Target: the bacterial polyketide biosynthesis acyl-carrier protein AcpK, its residues written without a prefix: MKREEILPLIHEAIVEVLPELDGHDFQETDSLDALGANSMDRAEIVMIVLEAMNLEIPLVDTFGPQNLGELARHLADKTAVAR

Starting antibody Fv, with heavy (H:) and light (L:) chains each numbered sequentially: VH: QVQLVQSGAEVKKPGSSVKVSCKASGYTFKTYSLHWVRQAPGQGLEWIGYILPEYGFAEYNQKFKDKATITADESTNTAYMELSSLRSEDTAVYYCARRRGPFGYWGQGTLVTVSS VL: DIQMTQSPSTLSASVGDRVTITCSASSSVSSVHWYQQKPGKAPKLLIYTTSKLESGVPARFSGSGSGTEFTLTISSLQPDDFATYYCHQHRRLPATFGQGTKVEVK

The predicted pose of the binder on its target:
Amino acid sequence: MKREEILPLIHEAIVEVLPELDGHDFQETDSLDALGANSMDRAEIVMIVLEAMNLEIPLVDTFGPQNLGELARHLADKTAVAR
Amino acid sequence: QVQLVQSGAEVKKPGSSVKVSCKASGYTFKTYSLHWVRQAPGQGLEWIGYILPEYGFAEYNQKFKDKATITADESTNTAYMELSSLRSEDTAVYYCARRRGPFGYWGQGTLVTVSS
Amino acid sequence: DIQMTQSPSTLSASVGDRVTITCSASSSVSSVHWYQQKPGKAPKLLIYTTSKLESGVPARFSGSGSGTEFTLTISSLQPDDFATYYCHQHRRLPATFGQGTKVEVK
Repeated sequence: MKREEILPLIHEAIVEVLPELDGHDFQETDSLDALGANSMDRAEIVMIVLEAMNLEIPLVDTFGPQNLGELARHLADKTAVAR
Repeated sequence: QVQLVQSGAEVKKPGSSVKVSCKASGYTFKTYSLHWVRQAPGQGLEWIGYILPEYGFAEYNQKFKDKATITADESTNTAYMELSSLRSEDTAVYYCARRRGPFGYWGQGTLVTVSS
Repeated sequence: DIQMTQSPSTLSASVGDRVTITCSASSSVSSVHWYQQKPGKAPKLLIYTTSKLESGVPARFSGSGSGTEFTLTISSLQPDDFATYYCHQHRRLPATFGQGTKVEVK
């Protein structure tokens, strides 16, 4: 999956976990922490995205990205190997 | 349809332990946190903790960290909560709940009665 | 820990009354959720994110507030609305509930 296809999945997962952000204009430079996600919220958001991508990787392999754009690129790189 | 079906009522003696189950259906079990909430007779709701089923990772309300142990079995889509060293004050209805922002889905509750 | 304090603890009302329940947080929270509970039943989500109605919840229920003060309002109480109501926050762990407000007949 391309990074651009993953970003909408990330946005949808954020709204599912943090409904107060419905209609928010997400930027690639947004961080989950600054959007109000605690550690439990982050884990849930990422697990929802991984399921939507049909990507089976350990949650620890999703750590490192500092913002939504980096997260999308990181996950896209993970699908390139499975292709 | 999301459903959370809990194990039946238990009557226990002080000092024993109990393990309550919560079987989930209608969603992908591993992708959501599963929470436990208790309600003592005539009292309000208290959050106990949660588990991330895929990893077996659990976090607890400090009040319950030495009382409750939360686990999950992905092969059966079932979460468990074990209460140890039971005392009469542990008598309560114990609910499991799945989070979707708020707690939108609840089990029917399991009454645990601790008496001599 | 964030303490959630509801007022009143018990409220007597008649069908048709406007009912208001308040929830005060010990420190600012971004939003609260409201649940209805009837005897012998699990809580049922009514309002999430302070003001959004859960699917299937009648329009007579509404929520508002911000910061530390939040309200649940029932515009015209119906027989099905006699129950206990709880506010809830989970933005800061541990998740905490208000102590409950029982709405009873008369």

All structures here were computed, and every effect rests on a prediction of interface quality, not on a measurement.

## Variant 1: H:T28I/H:S33R

In CDR-H1, H:T28 hydrogen-bonded to E51, and H:S33 bonded to E44 through both backbone and side chain. The double substitution was classified as strongly affinity-reducing in the prediction. No reliable pose emerged. Both hydroxyls were gone, and arginine may have been too large for the space beside E44, but neither substitution was tested alone.

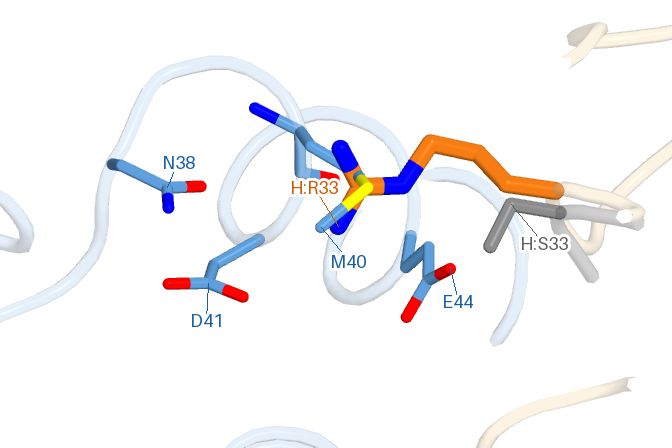
H:S33R laid onto the earlier pose near N38, M40, D41 and E44, with the old side chain gray, the new one orange and target residues blue. Throughout, dashed lines are the polar contacts of just the one model drawn; only those that persist from model to model count as bonds in the text.

## Variant 2: H:R100F

H:R100, in CDR-H3, lay against E16 and formed a salt bridge with it. The predicted effect of phenylalanine, judged against the incumbent, was a reduction in binding. The complex could not be placed with confidence. Losing a positive charge beside this acidic surface was a plausible cause.

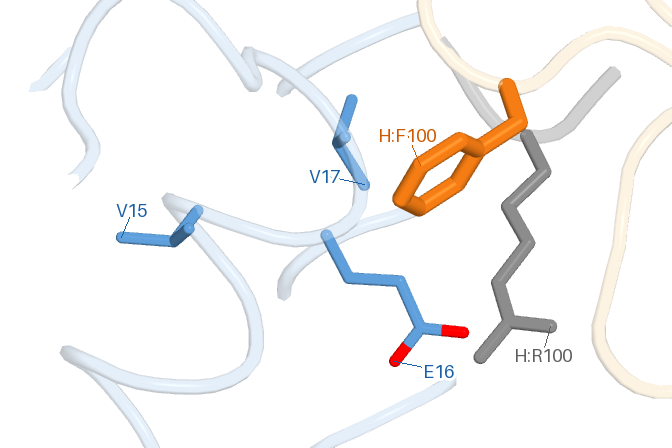
H:R100F with V15, E16 and V17.

## Variant 3: H:Y32F

H:Y32, in CDR-H1, hydrogen-bonded to E16 and packed against E16 and I48. With phenylalanine, the modelled binder performed like the incumbent, which was retained. The ring kept its packing without the hydrogen bond, and contacts appeared elsewhere, including H:T31 with I48 and L:L93 with M40. The hydroxyl seemed dispensable.

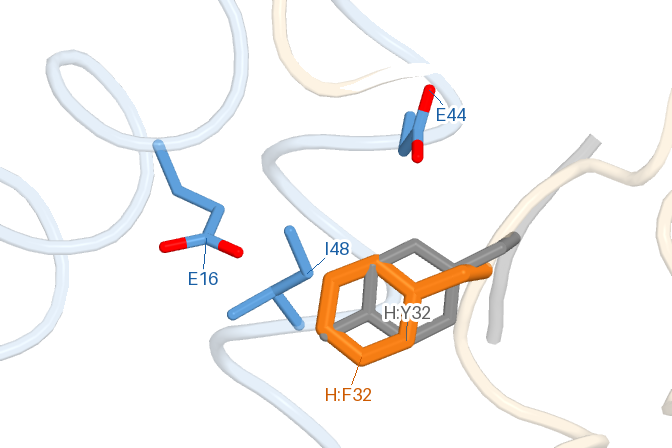
H:Y32F with E16, E44 and I48.

## Variant 4: H:Y32E

The same tyrosine, lying against E16 and I48, became glutamate. Predicted affinity decreased relative to the incumbent. The pose was uncertain, but a carboxylate here would probably repel E16 and cover the hydrophobic I48 poorly.

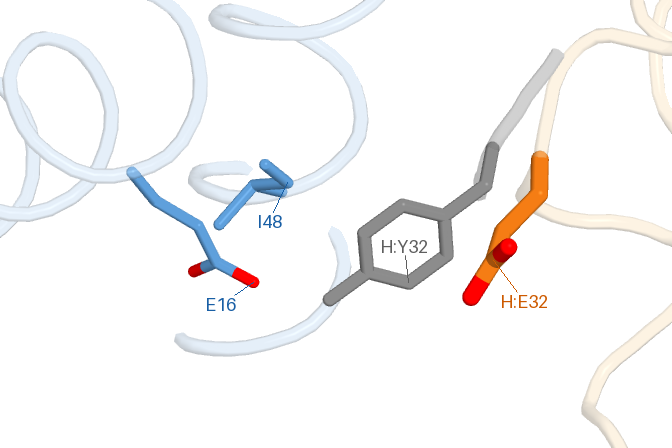
H:Y32E with E16 and I48.

## Variant 5: H:R100Q

Glutamine replaced the arginine that paired with E16. The prediction suggested a less potent binder than the incumbent. Again there was no dependable pose. Neither an aromatic nor a neutral polar residue had stood in for arginine, which pointed to its charge mattering at this stage.

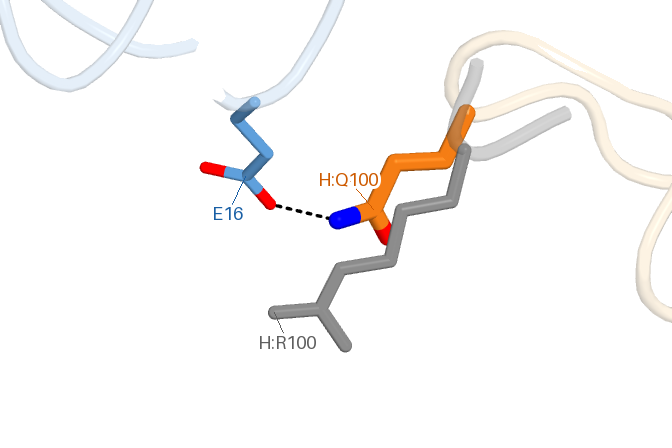
H:R100Q with E16.

## Variant 6: H:L52W/H:E54I

In CDR-H2, H:L52 only grazed A43 and M47, and H:E54 grazed M47 and I57. The pair was classified as affinity-reducing by prediction. With no trustworthy pose, the cause remained open. Tryptophan may have crowded the target helix, but its effect could not be separated from that of isoleucine.

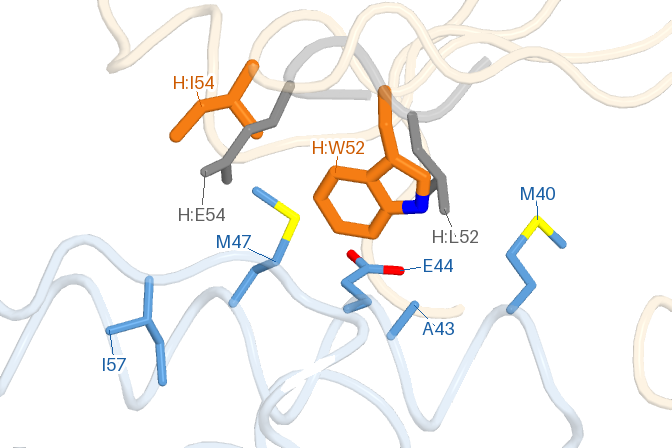
H:L52W/H:E54I with M40, A43, E44, M47 and I57.

## Variant 7: L:H90D

L:H90, in CDR-L3, made only faint contact with N38. The computed effect of aspartate was an improvement in binding, and this variant became the incumbent. The backbone of L:D90 hydrogen-bonded to N38. Packing was gained between H:L52 and M47, H:R99 and E44, and H:R100 and I48, while H:T28 left E51 and H:Y32 lost its bond to E16. Since the new bond used the backbone, the benefit may have come from a small adjustment of the loop or pose.

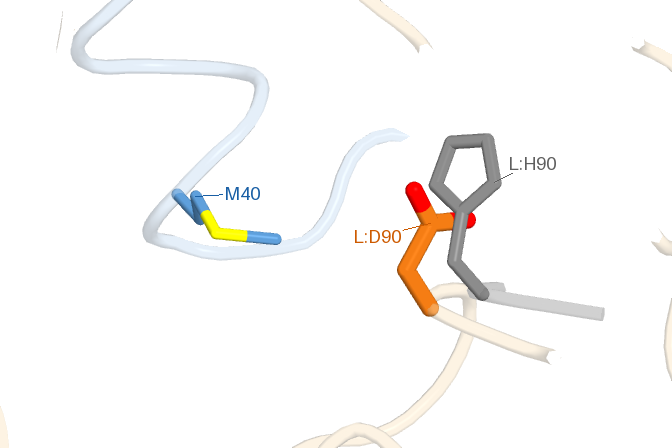
L:H90D with M40.

## Variant 8: L:L93Y

L:L93, also in CDR-L3, rested against M40. The tyrosine variant was predicted to outperform the incumbent and replaced it. L:Y93 still contacted M40, and its broad ring probably suited the flexible, sulfur-containing side chain better. Elsewhere, H:K30 gained a salt bridge to E51 and H:T31 packed against M47 and I48, while H:R100 lost its contacts with I48 and its salt bridges to E16 and E51.

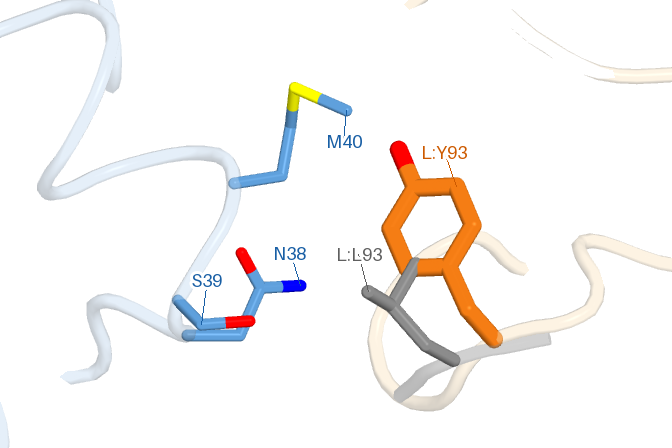
L:L93Y with N38, S39 and M40.

## Variant 9: H:Y50S

H:Y50, in CDR-H2, also packed against M40. With serine, predicted affinity fell far below that of the incumbent. H:S50 hardly reached the methionine, and the H:K30–E51, H:L52–M47 and L:R91–N38 interactions were lost. New hydrogen bonds from H:T28 and H:T31 to E51 did not compensate. The ring had likely formed a wall of the pocket around M40.

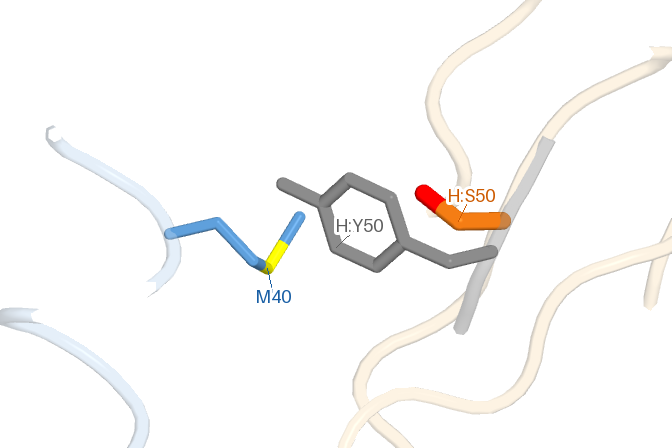
H:Y50S with M40.

## Variant 10: H:R99K

H:R99, in CDR-H3, packed against M40 and E44 and formed salt bridges with D41 and E44. Lysine was predicted to leave the binder much less potent than the incumbent. H:K99 kept the M40 contact and the bridge to E44 but lost D41. The pose shifted, and CDR-H1 gave up contacts with E16, I48 and E51. Charge alone appeared insufficient, probably because arginine's wide guanidinium group could span carboxylates that lysine's amine could not.

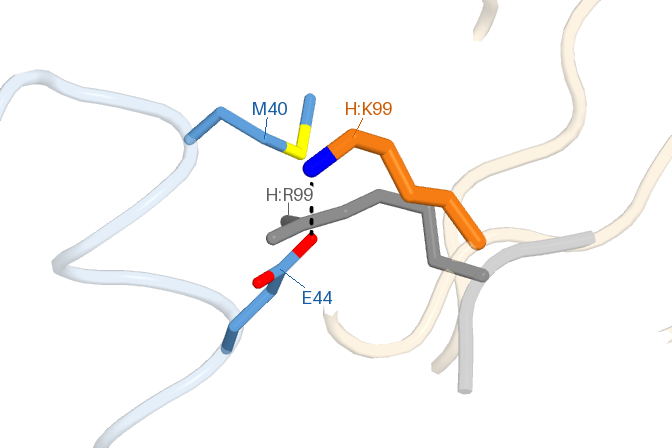
H:R99K with M40 and E44, the old binder laid onto the new pose.

## Variant 11: H:E54R

H:E54, in CDR-H2, had no persistent target contact in the incumbent. Arginine was classified as affinity-enhancing in the prediction and was carried forward. H:R54 lay along M47 and L50, formed salt bridges with E51 and E56, and hydrogen-bonded to the L55 backbone, although H:T31 lost contact with M47. The charge reversal likely turned repulsion into attraction, with the long aliphatic stem covering hydrophobic surface as well.

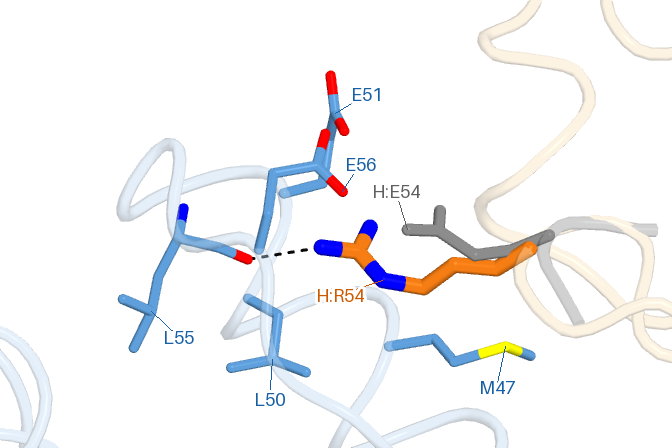
H:E54R with M47, L50, E51, L55 and E56.

## Variant 12: L:Y48F/L:R91N

The framework residue L:Y48 packed against P19. L:R91, in CDR-L3, formed a salt bridge with D41 and hydrogen-bonded to the G36 backbone and, through its own backbone, to N38. The modelled effect of the pair was a reduction in binding relative to the incumbent. L:F48 kept the P19 contact, whereas L:N91 merely brushed N38. Loss of the arginine was the likelier cause, though no variant isolated it.

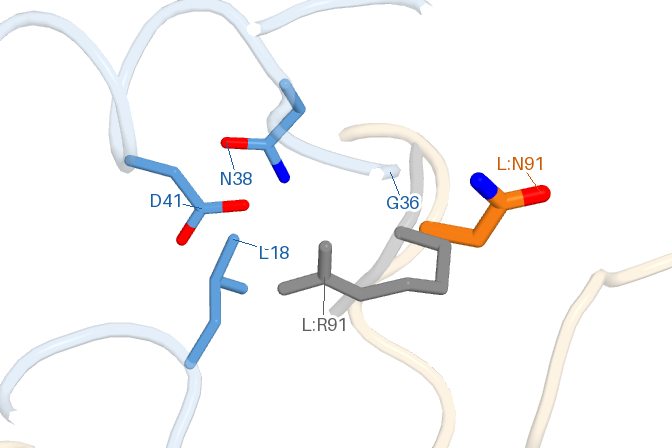
L:R91N with L18, G36, N38 and D41.

## Variant 13: H:H35A

H:H35, in CDR-H1, touched M40 only lightly in the incumbent. The alanine variant was predicted to underperform the incumbent by a wide margin. H:A35 made no lasting contact, and H:R100 regained packing against E16. These changes did not explain so large a drop. The histidine may have supported neighbouring side chains around M40.

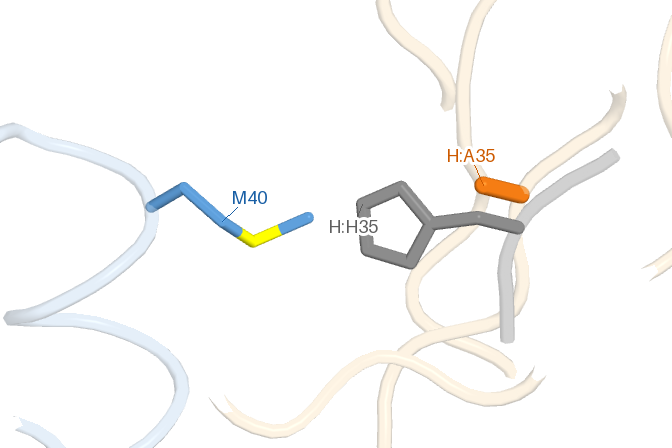
H:H35A with M40.

## Variant 14: H:G101F

H:G101, in CDR-H3, was in marginal contact with E16, V17 and P19. Predicted affinity was maintained with phenylalanine, and the incumbent stayed. The ring packed against V17 and P19, but the L:T49–E20 and L:R91–G36 hydrogen bonds disappeared. The added packing and lost bonds may have cancelled out.

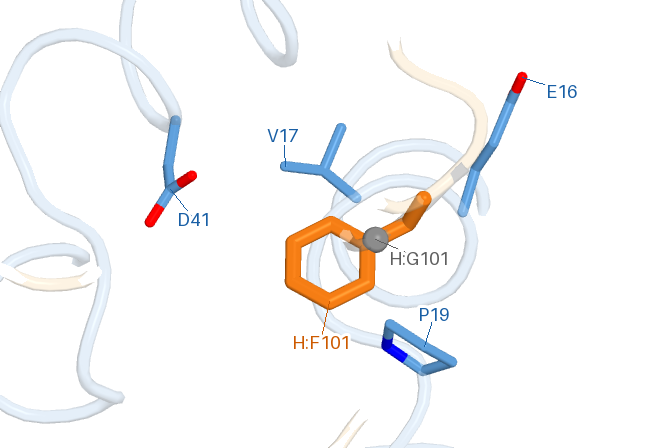
H:G101F with E16, V17, P19 and D41.

## Variant 15: H:K30R/H:Y32R

In CDR-H1, H:K30 formed salt bridges with E51 and E56, while H:Y32 hydrogen-bonded to E16 and packed against E16 and I48. The prediction suggested that the pair made the binder more potent than the incumbent, and both were kept. H:R30 retained the bridges and added packing against E51. H:R32 bridged E16 and E44 while still covering I48. H:T31 also gained contact with E51, and L:Y48 with E20. Positive charge at H:32 fitted the earlier results with phenylalanine and glutamate, but the gain could not be assigned to either substitution alone.

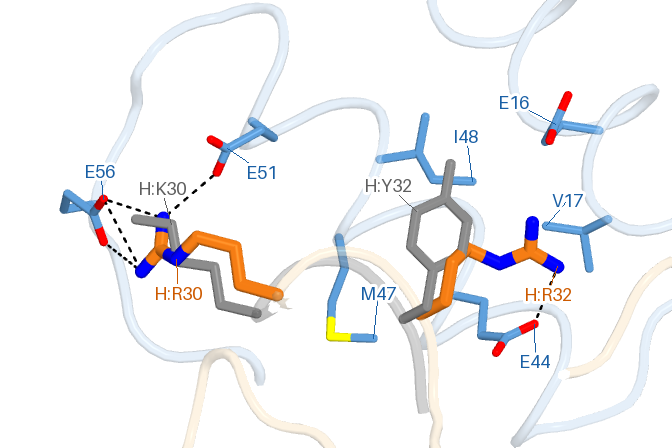
H:K30R/H:Y32R with E16, V17, E44, M47, I48, E51 and E56.

## Final design

The best design carried H:K30R/H:Y32R/H:E54R/L:H90D/L:L93Y. It was predicted to bind far better than the starting antibody, with a confidently modelled interface.

Final sequence: VH: QVQLVQSGAEVKKPGSSVKVSCKASGYTFRTRSLHWVRQAPGQGLEWIGYILPRYGFAEYNQKFKDKATITADESTNTAYMELSSLRSEDTAVYYCARRRGPFGYWGQGTLVTVSS VL: DIQMTQSPSTLSASVGDRVTITCSASSSVSSVHWYQQKPGKAPKLLIYTTSKLESGVPARFSGSGSGTEFTLTISSLQPDDFATYYCHQDRRYPATFGQGTKVEVK

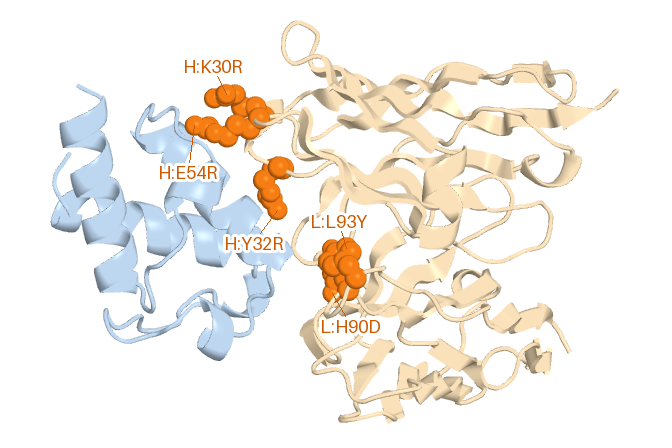
The final complex, with the target pale blue, the binder pale orange and side chains that differ from the start as orange spheres.

## What AcpK wants from a binder

The predictions favored arginines that reached the target's carboxylates, often while lying across nearby hydrophobic residues. H:R99 engaged D41 and E44, L:R91 engaged D41, H:R32 engaged E16 and E44, and H:R30 and H:R54 engaged E51 and E56. H:R100 resisted replacement early on, although it was not among the final contacts.

Around M40, the predictions favored rings: H:Y50, H:H35 and L:Y93. H:L52 and H:Y55 supplied hydrophobic cover for M47, with H:Y55 extending to P58 and L59. Small polar residues completed the fit, H:S33 bonding to E44 and the L:D90 backbone to N38.

The modelled results argued against shrinking the rings at H:35 or H:50, using lysine at H:99, and leaving glutamate at H:32 or H:54. Extra aromatic bulk at H:101 brought no net benefit. Large side chains at H:33 and H:52 and asparagine at L:91 were also suspect, though each was tried only alongside another substitution.